The target is a DUF2004 domain-containing protein from Gammaproteobacteria, or possibly one domain of it: MNISPFGKVDPENVKEYYDGNIKVGDENIEIDLNFESESISENLLVSVVNLIAQIKEFADIAWKAVSHDWDLDEESETARFYLQHHLEEFDEDEIIKLFGTTEIDKQTFIDALSLVRIGLYPEDEDMFAVFDIQFSQELTDYLMSVSLNQSGQVTGISFES

The starting design is an 84-residue minibinder: MSASSNLKMVPIPRPRTLKLISPEGDYYVIVQKAGQKLFLRVYDGETDELLGSEVVEFEPGDYPLSEEEIKELAAEFLEEVRRR

Co-folded model of the target and the binder:
């Protein structure tokens, strides 16, 4: 089966890793496809093709998950912690370079983030697609990861490195 | 001498990912962290050909691993791939 951007993927003899780039809106995003088994069902590959065809919609869901986590305020599991962690690590000059201000509201926080990588793990129901979102890669190795199942339901959001 | 003491961890600009190089540079291992799993991939240092790969899943109490634990796993897997 031919799966752009990965090329030919043989369900009876899958490689453990495929990578490429995909357009998400106007952005060119690194994407990878990961397998644990040496063979998989054709239906699983169809699910991968279907997700890729909807990649913008899935990315929008991932961004909404970050936004929603922020709105939980003191119950925020990830987004507010991600910001606070970096405010403790950056000096004032770095804060102004990244955010353009020292008063960080939700819009300022979201505007400083980028989607940097999409990981596909089709053999894992709860992290079928993982969206890695972070501040500048040159300033931090820490990221927020949003996990979605193949139906586009958010299954988790976490602070990771 | 432990095989893990022979691998050198080098910087790589990829999140959740570690690169470890054999002392002579003839192999390197890419380790990707995802969920409670490590995806290990061994490459030829000159051709960049993928020589072997493995996924190791951990119990919650055993994850996350330290850098030294990851180096030990990578070294053991590299030796396994070299024996093939």

The site spans several target strands and their neighboring loops, mixing acidic and hydrophobic side chains. In the starting model, binder R16 and K37 form salt bridges, while binder A34 and F39 lie against a patch formed by target Y121 and M127. All structures and binding effects here are computed, and would need experiments to confirm them. Each candidate makes replacements in the baseline, the best binder so far.

What does K33Y do to the starting design? Predicted affinity decreases sharply. Binder K33 hydrogen-bonds to the backbone of S161, the target's last residue, and with tyrosine the binder cannot be placed reliably. A flexible, positive side chain may suit this chain end better than a ring.

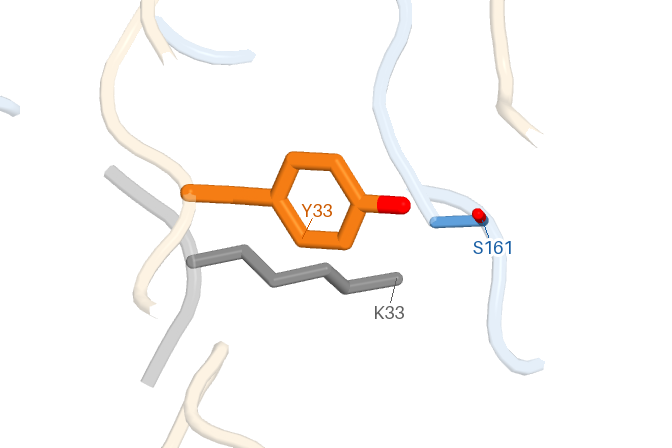
K33Y beside target S161, with the old side chain in gray, the new one in orange and the target in blue. These views use one predicted model apiece and draw its polar contacts as dashes; the text counts only contacts that most of the models share.

How do Q32R and F39I fare together? The calculation strongly disfavors them. Both original residues meet target Y121, the glutamine through a hydrogen bond and the phenylalanine through packing. The candidate has no dependable bound model, and the two effects cannot be separated.

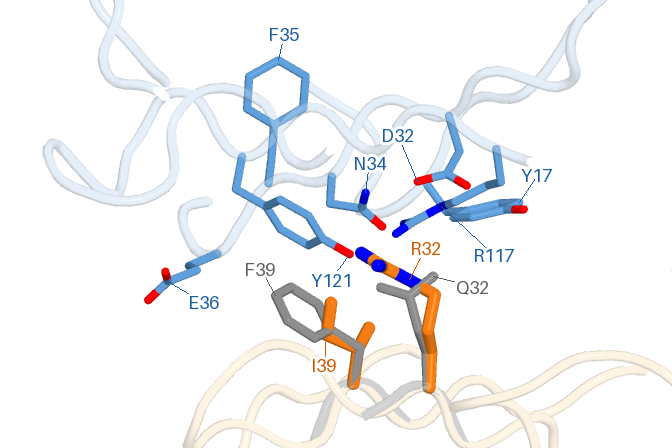
Q32R and F39I laid onto the baseline pose, near target N34, E36 and Y121.

What about K8E, in a binder loop? It is predicted to bind more weakly. Binder K8 has no consistent partner and the candidate's placement is uncertain, so contacts do not explain the result. Added negative charge may be unwelcome near an acidic target.

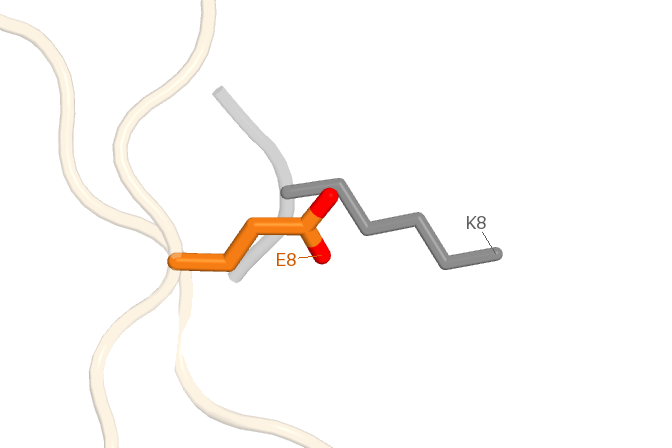
K8E, with no target residue close enough to draw.

What happens with R14Y and R16M? The predicted effect is strongly negative. In the baseline, binder R14 hydrogen-bonds to target Y17, and binder R16 forms salt bridges with target D132 and E160. Neither newcomer carries a positive charge, which may be why no clear binding arrangement emerges.

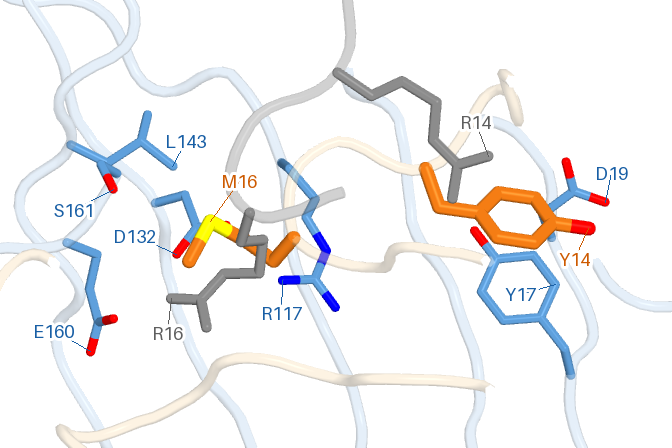
R14Y and R16M near target Y17, R117, D132 and E160.

And R16Y on its own? It underperforms in silico, without a trustworthy pose. Although binder R16 sits near the like-charged target R117, its salt bridges and its hydrogen bond to target S145 appear to outweigh that repulsion.

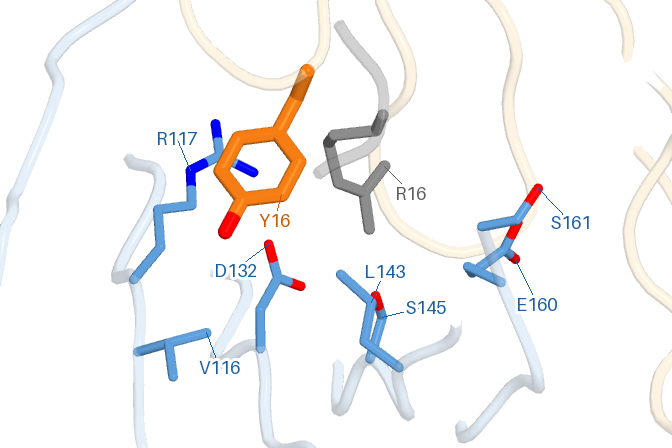
R16Y among target R117, D132, S145 and E160.

How does the design respond to R14L? Predicted affinity falls steeply, and the binder's position becomes uncertain. Leucine's side chain cannot reproduce the hydrogen bond to target Y17, suggesting that arginine's reach or charge matters here.

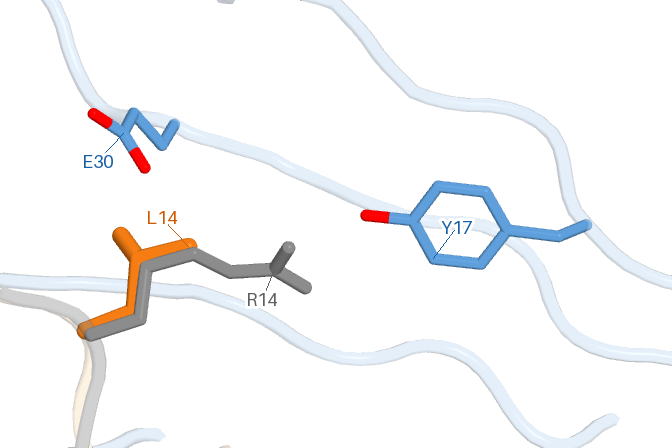
R14L laid onto the baseline pose, beside target Y17 and E30.

What comes of pairing G35A with Y63M? Predicted affinity increases greatly, and this becomes the baseline. Where glycine only grazes target M127, binder A35 rests against it and makes a backbone hydrogen bond to target E160. Binder M63 also packs against that glutamate, whereas the tyrosine has no regular partner. Nearby, binder Q36 gains contacts with target S158 and E160, and binder K37 with target M127, though binder V55 leaves target E36. The loop around binder A35 seems better seated, but neither replacement can take sole credit.

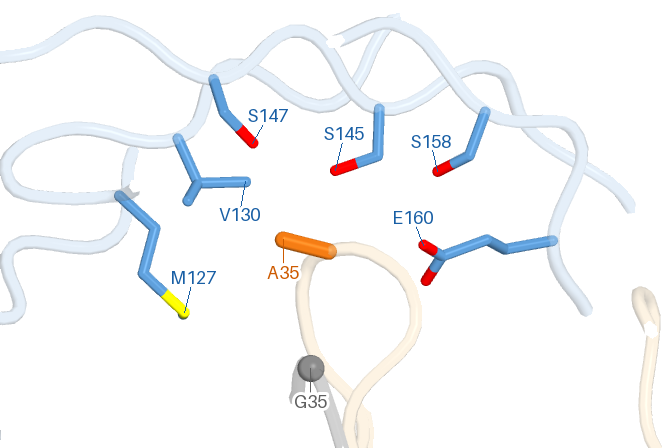
G35A with target M127, S158 and E160.

Does removing a hydroxyl with Y43F matter? The candidate is predicted to bind far more weakly. The ring still touches target E16 but cannot hydrogen-bond to it, which suggests that this acid prefers a polar partner. Binder M63, P64 and L65 also lose contacts at the target's C-terminal end.

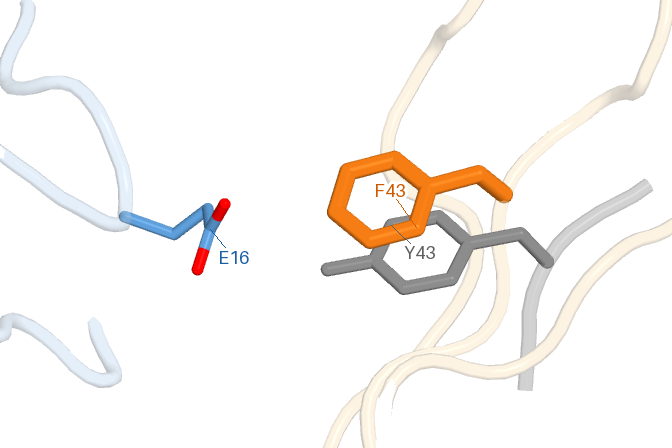
Y43F next to target E16.

What does P60K change? The predicted effect is positive, and the replacement joins the baseline. The loop proline makes no lasting contact, while lysine forms a salt bridge with target E77 and hydrogen-bonds to target T78 and the backbone of target I157. Its length and charge apparently put an idle position to work.

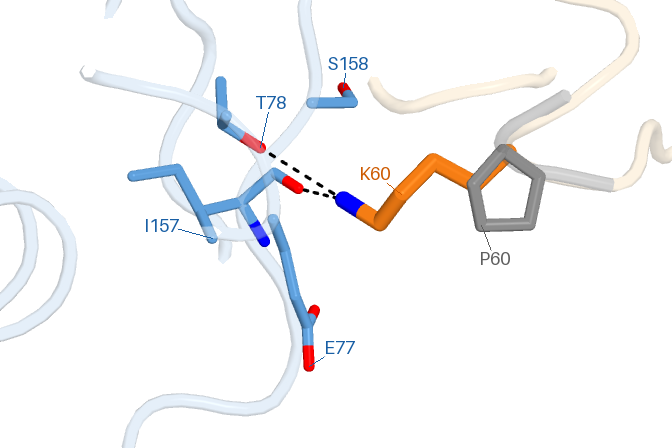
P60K with target E77, T78, I157 and S158.

How do R41H and P64R compare with this baseline? They underperform badly in silico. Binder R41 forms a salt bridge with target E16 and hydrogen-bonds to the backbone of target F35 and E36, whereas histidine merely brushes E36. Binder R64 adds target F159 and S161 to the proline's packing partners, but broader contact there does not rescue the pair.

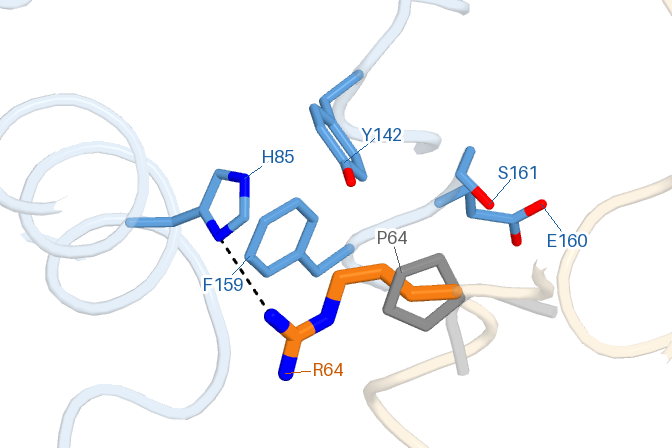
P64R near target Y142, F159, E160 and S161.

What if F39I is combined with P64I? Predicted affinity decreases. Binder F39 lies against target E36, Y121 and M127, while isoleucine keeps only a faint touch on E36. Binder I64 broadens its packing along the target's end, so the missing ring is a plausible cause, though it is not isolated here.

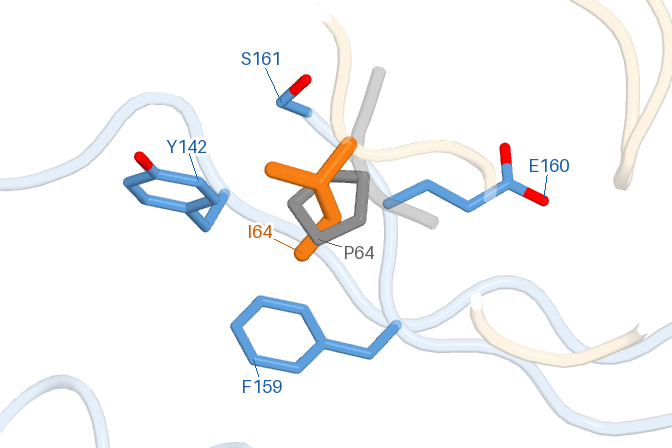
P64I near target Y142, F159, E160 and S161.

Where does R41F alone leave the design? It is disfavored by the calculation. Phenylalanine only skims target E16, F35 and E36, and binder Q32 loses hold of target Y121. This spot, lined with acidic and backbone groups, probably calls for arginine's charge and hydrogen-bond donors.

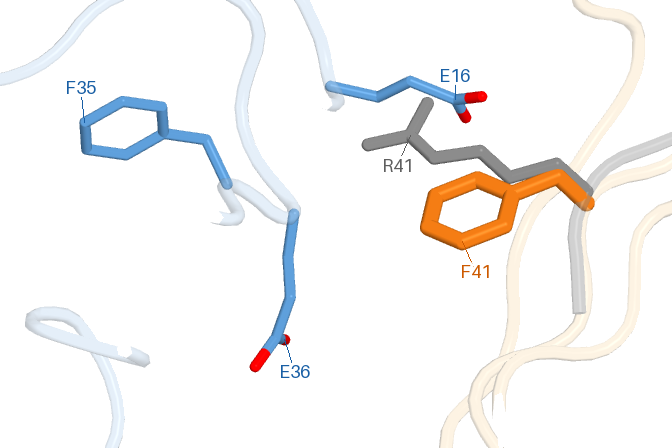
R41F beside target E16, F35 and E36.

What is the effect of P15L with R16A? Predicted binding is much weaker, and no convincing complex forms. In the baseline, binder P15 rests on target R117, while binder R16 now engages target L143, E160 and the backbone of S161. Alanine lacks that reach, and losing proline may also loosen the loop.

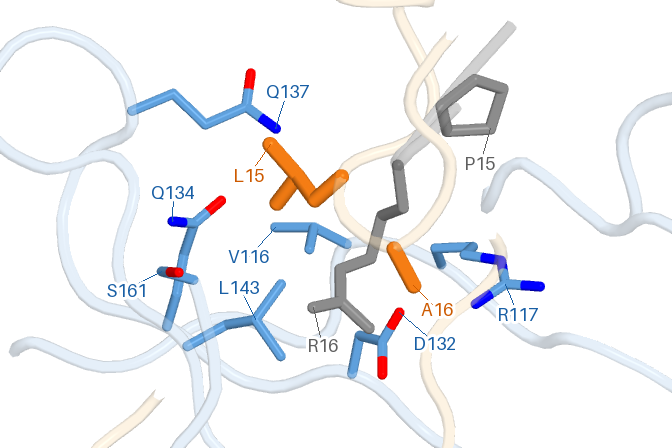
P15L and R16A near target R117, D132, L143 and S161.

How about Q36Y and Y43P? The pair is heavily disfavored by the calculation, leaving the pose unresolved. Binder Q36 ordinarily contacts target S158 and E160, while binder Y43 by now only just reaches target E16. Proline could disrupt the binder strand that holds position 43, although either replacement may contribute.

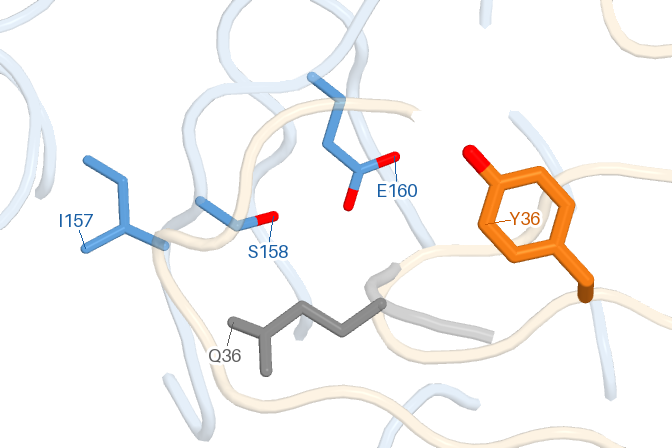
Q36Y laid onto the baseline pose, with target I157, S158 and E160.

What follows from Q32Y and K37Y? Predicted affinity drops sharply. Binder Q32 hydrogen-bonds to target N34 and Y121, and binder K37 pairs with target D124. There is no reliable structure to inspect, but bulky, neutral rings may fit these polar roles poorly.

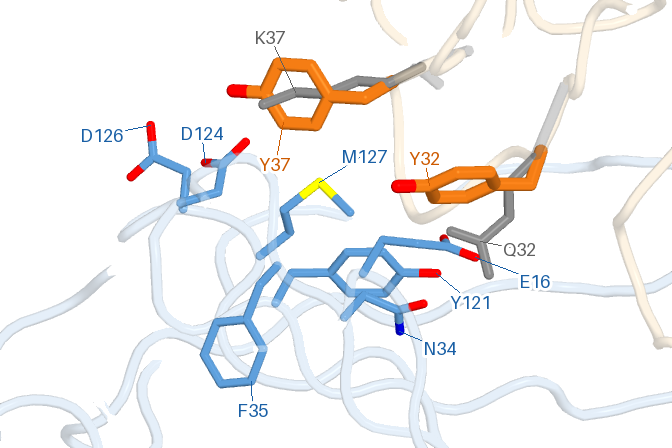
Q32Y and K37Y laid onto the baseline pose, near target N34, Y121, D124 and M127.

How does P15W fare? Its predicted effect is large and negative. Tryptophan keeps the proline's contact with target R117, adds packing on target V116 and Q137, and hydrogen-bonds to target E30. However, binder R16 trades contacts at target E160 and S161 for ones at D132 and S145, and binder Q32 loses its hydrogen bond to target Y121. The local gains may come at the cost of the surrounding fit.

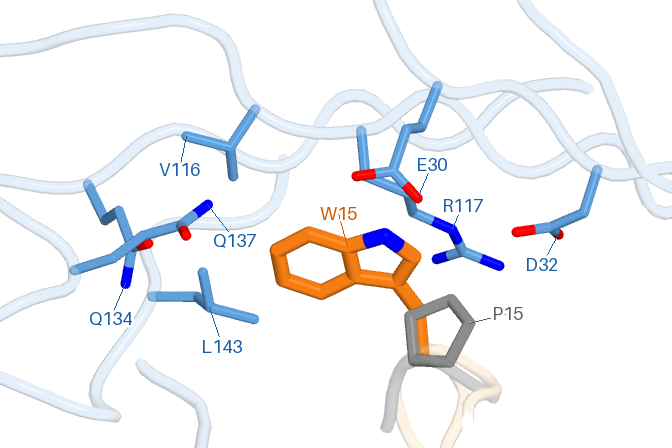
P15W among target E30, V116, R117 and Q137.

What does the calculation make of F39E? The candidate is predicted to bind much more weakly. Glutamate retains none of the ring's packing on target E36, Y121 and M127, and binder Q32 and A34 also lose contacts with target Y121. A negative charge seems ill suited to a hydrophobic patch bordered by acids.

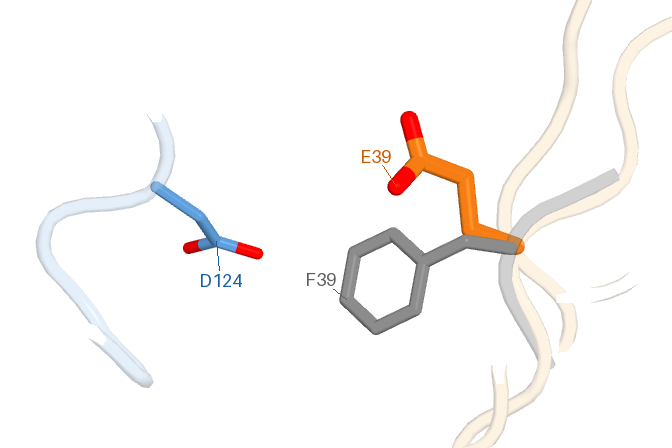
F39E near target D124, with the baseline binder laid onto the new pose.

What do Y43K and L50R do together? They are predicted to bind more tightly, and both are kept. Binder K43 turns a marginal contact with target E16 into a salt bridge. Binder R50, replacing a leucine with no stable partner, forms salt bridges with target E16 and E38 and hydrogen-bonds to the backbone of target E36. Binder R41 gains a salt bridge to target E36, while binder R14 loses one to target E16. Charge matching likely explains the gain, though each replacement's share is unknown.

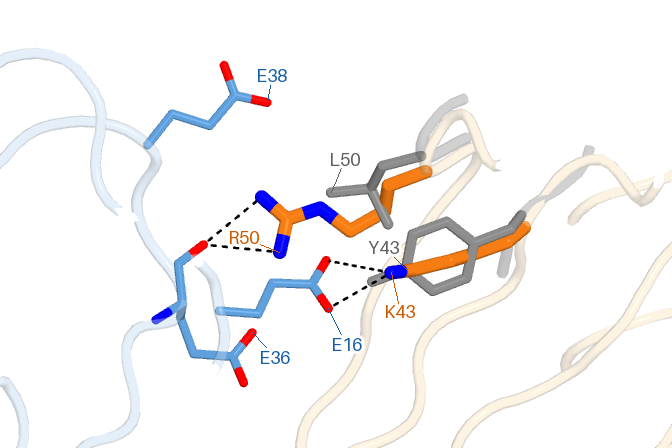
Y43K and L50R with target E16, E36 and E38.

The best design overall carries G35A, Y43K, L50R, P60K and Y63M. It has a confidently modeled interface and far outperforms the start in silico: MSASSNLKMVPIPRPRTLKLISPEGDYYVIVQKAAQKLFLRVKDGETDERLGSEVVEFEKGDMPLSEEEIKELAAEFLEEVRRR

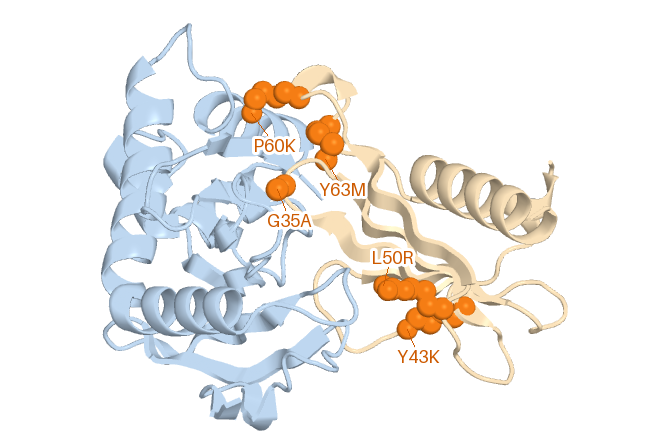
The final complex, with the target in pale blue, the binder in pale orange and side chains that differ from the start as orange spheres.

For this target, the predictions favor a hydrophobic center surrounded by well-placed positive charges. At the center, the binder's aromatic F39 and small A34 and A35 cover target Y121 and M127, with binder Q32 supplying hydrogen bonds. Around it, binder R41, K43 and R50 face target E16, E36 and E38, while binder R16, K37 and K60 pair with target E160, D124 and E77, respectively. The calculations also favor keeping binder R14 against target Y17, a compact binder P15 against target R117, and binder K33 at the target's C-terminal end, where binder M63 and P64 provide nonpolar packing.

The predictions argue against neutralizing the interface arginines and lysines, adding acidic side chains, giving up the ring at binder position 39, or leaving target E16 with a nonpolar partner. They also caution against bulk for its own sake, since a side chain that touches more of the target can still lower predicted affinity.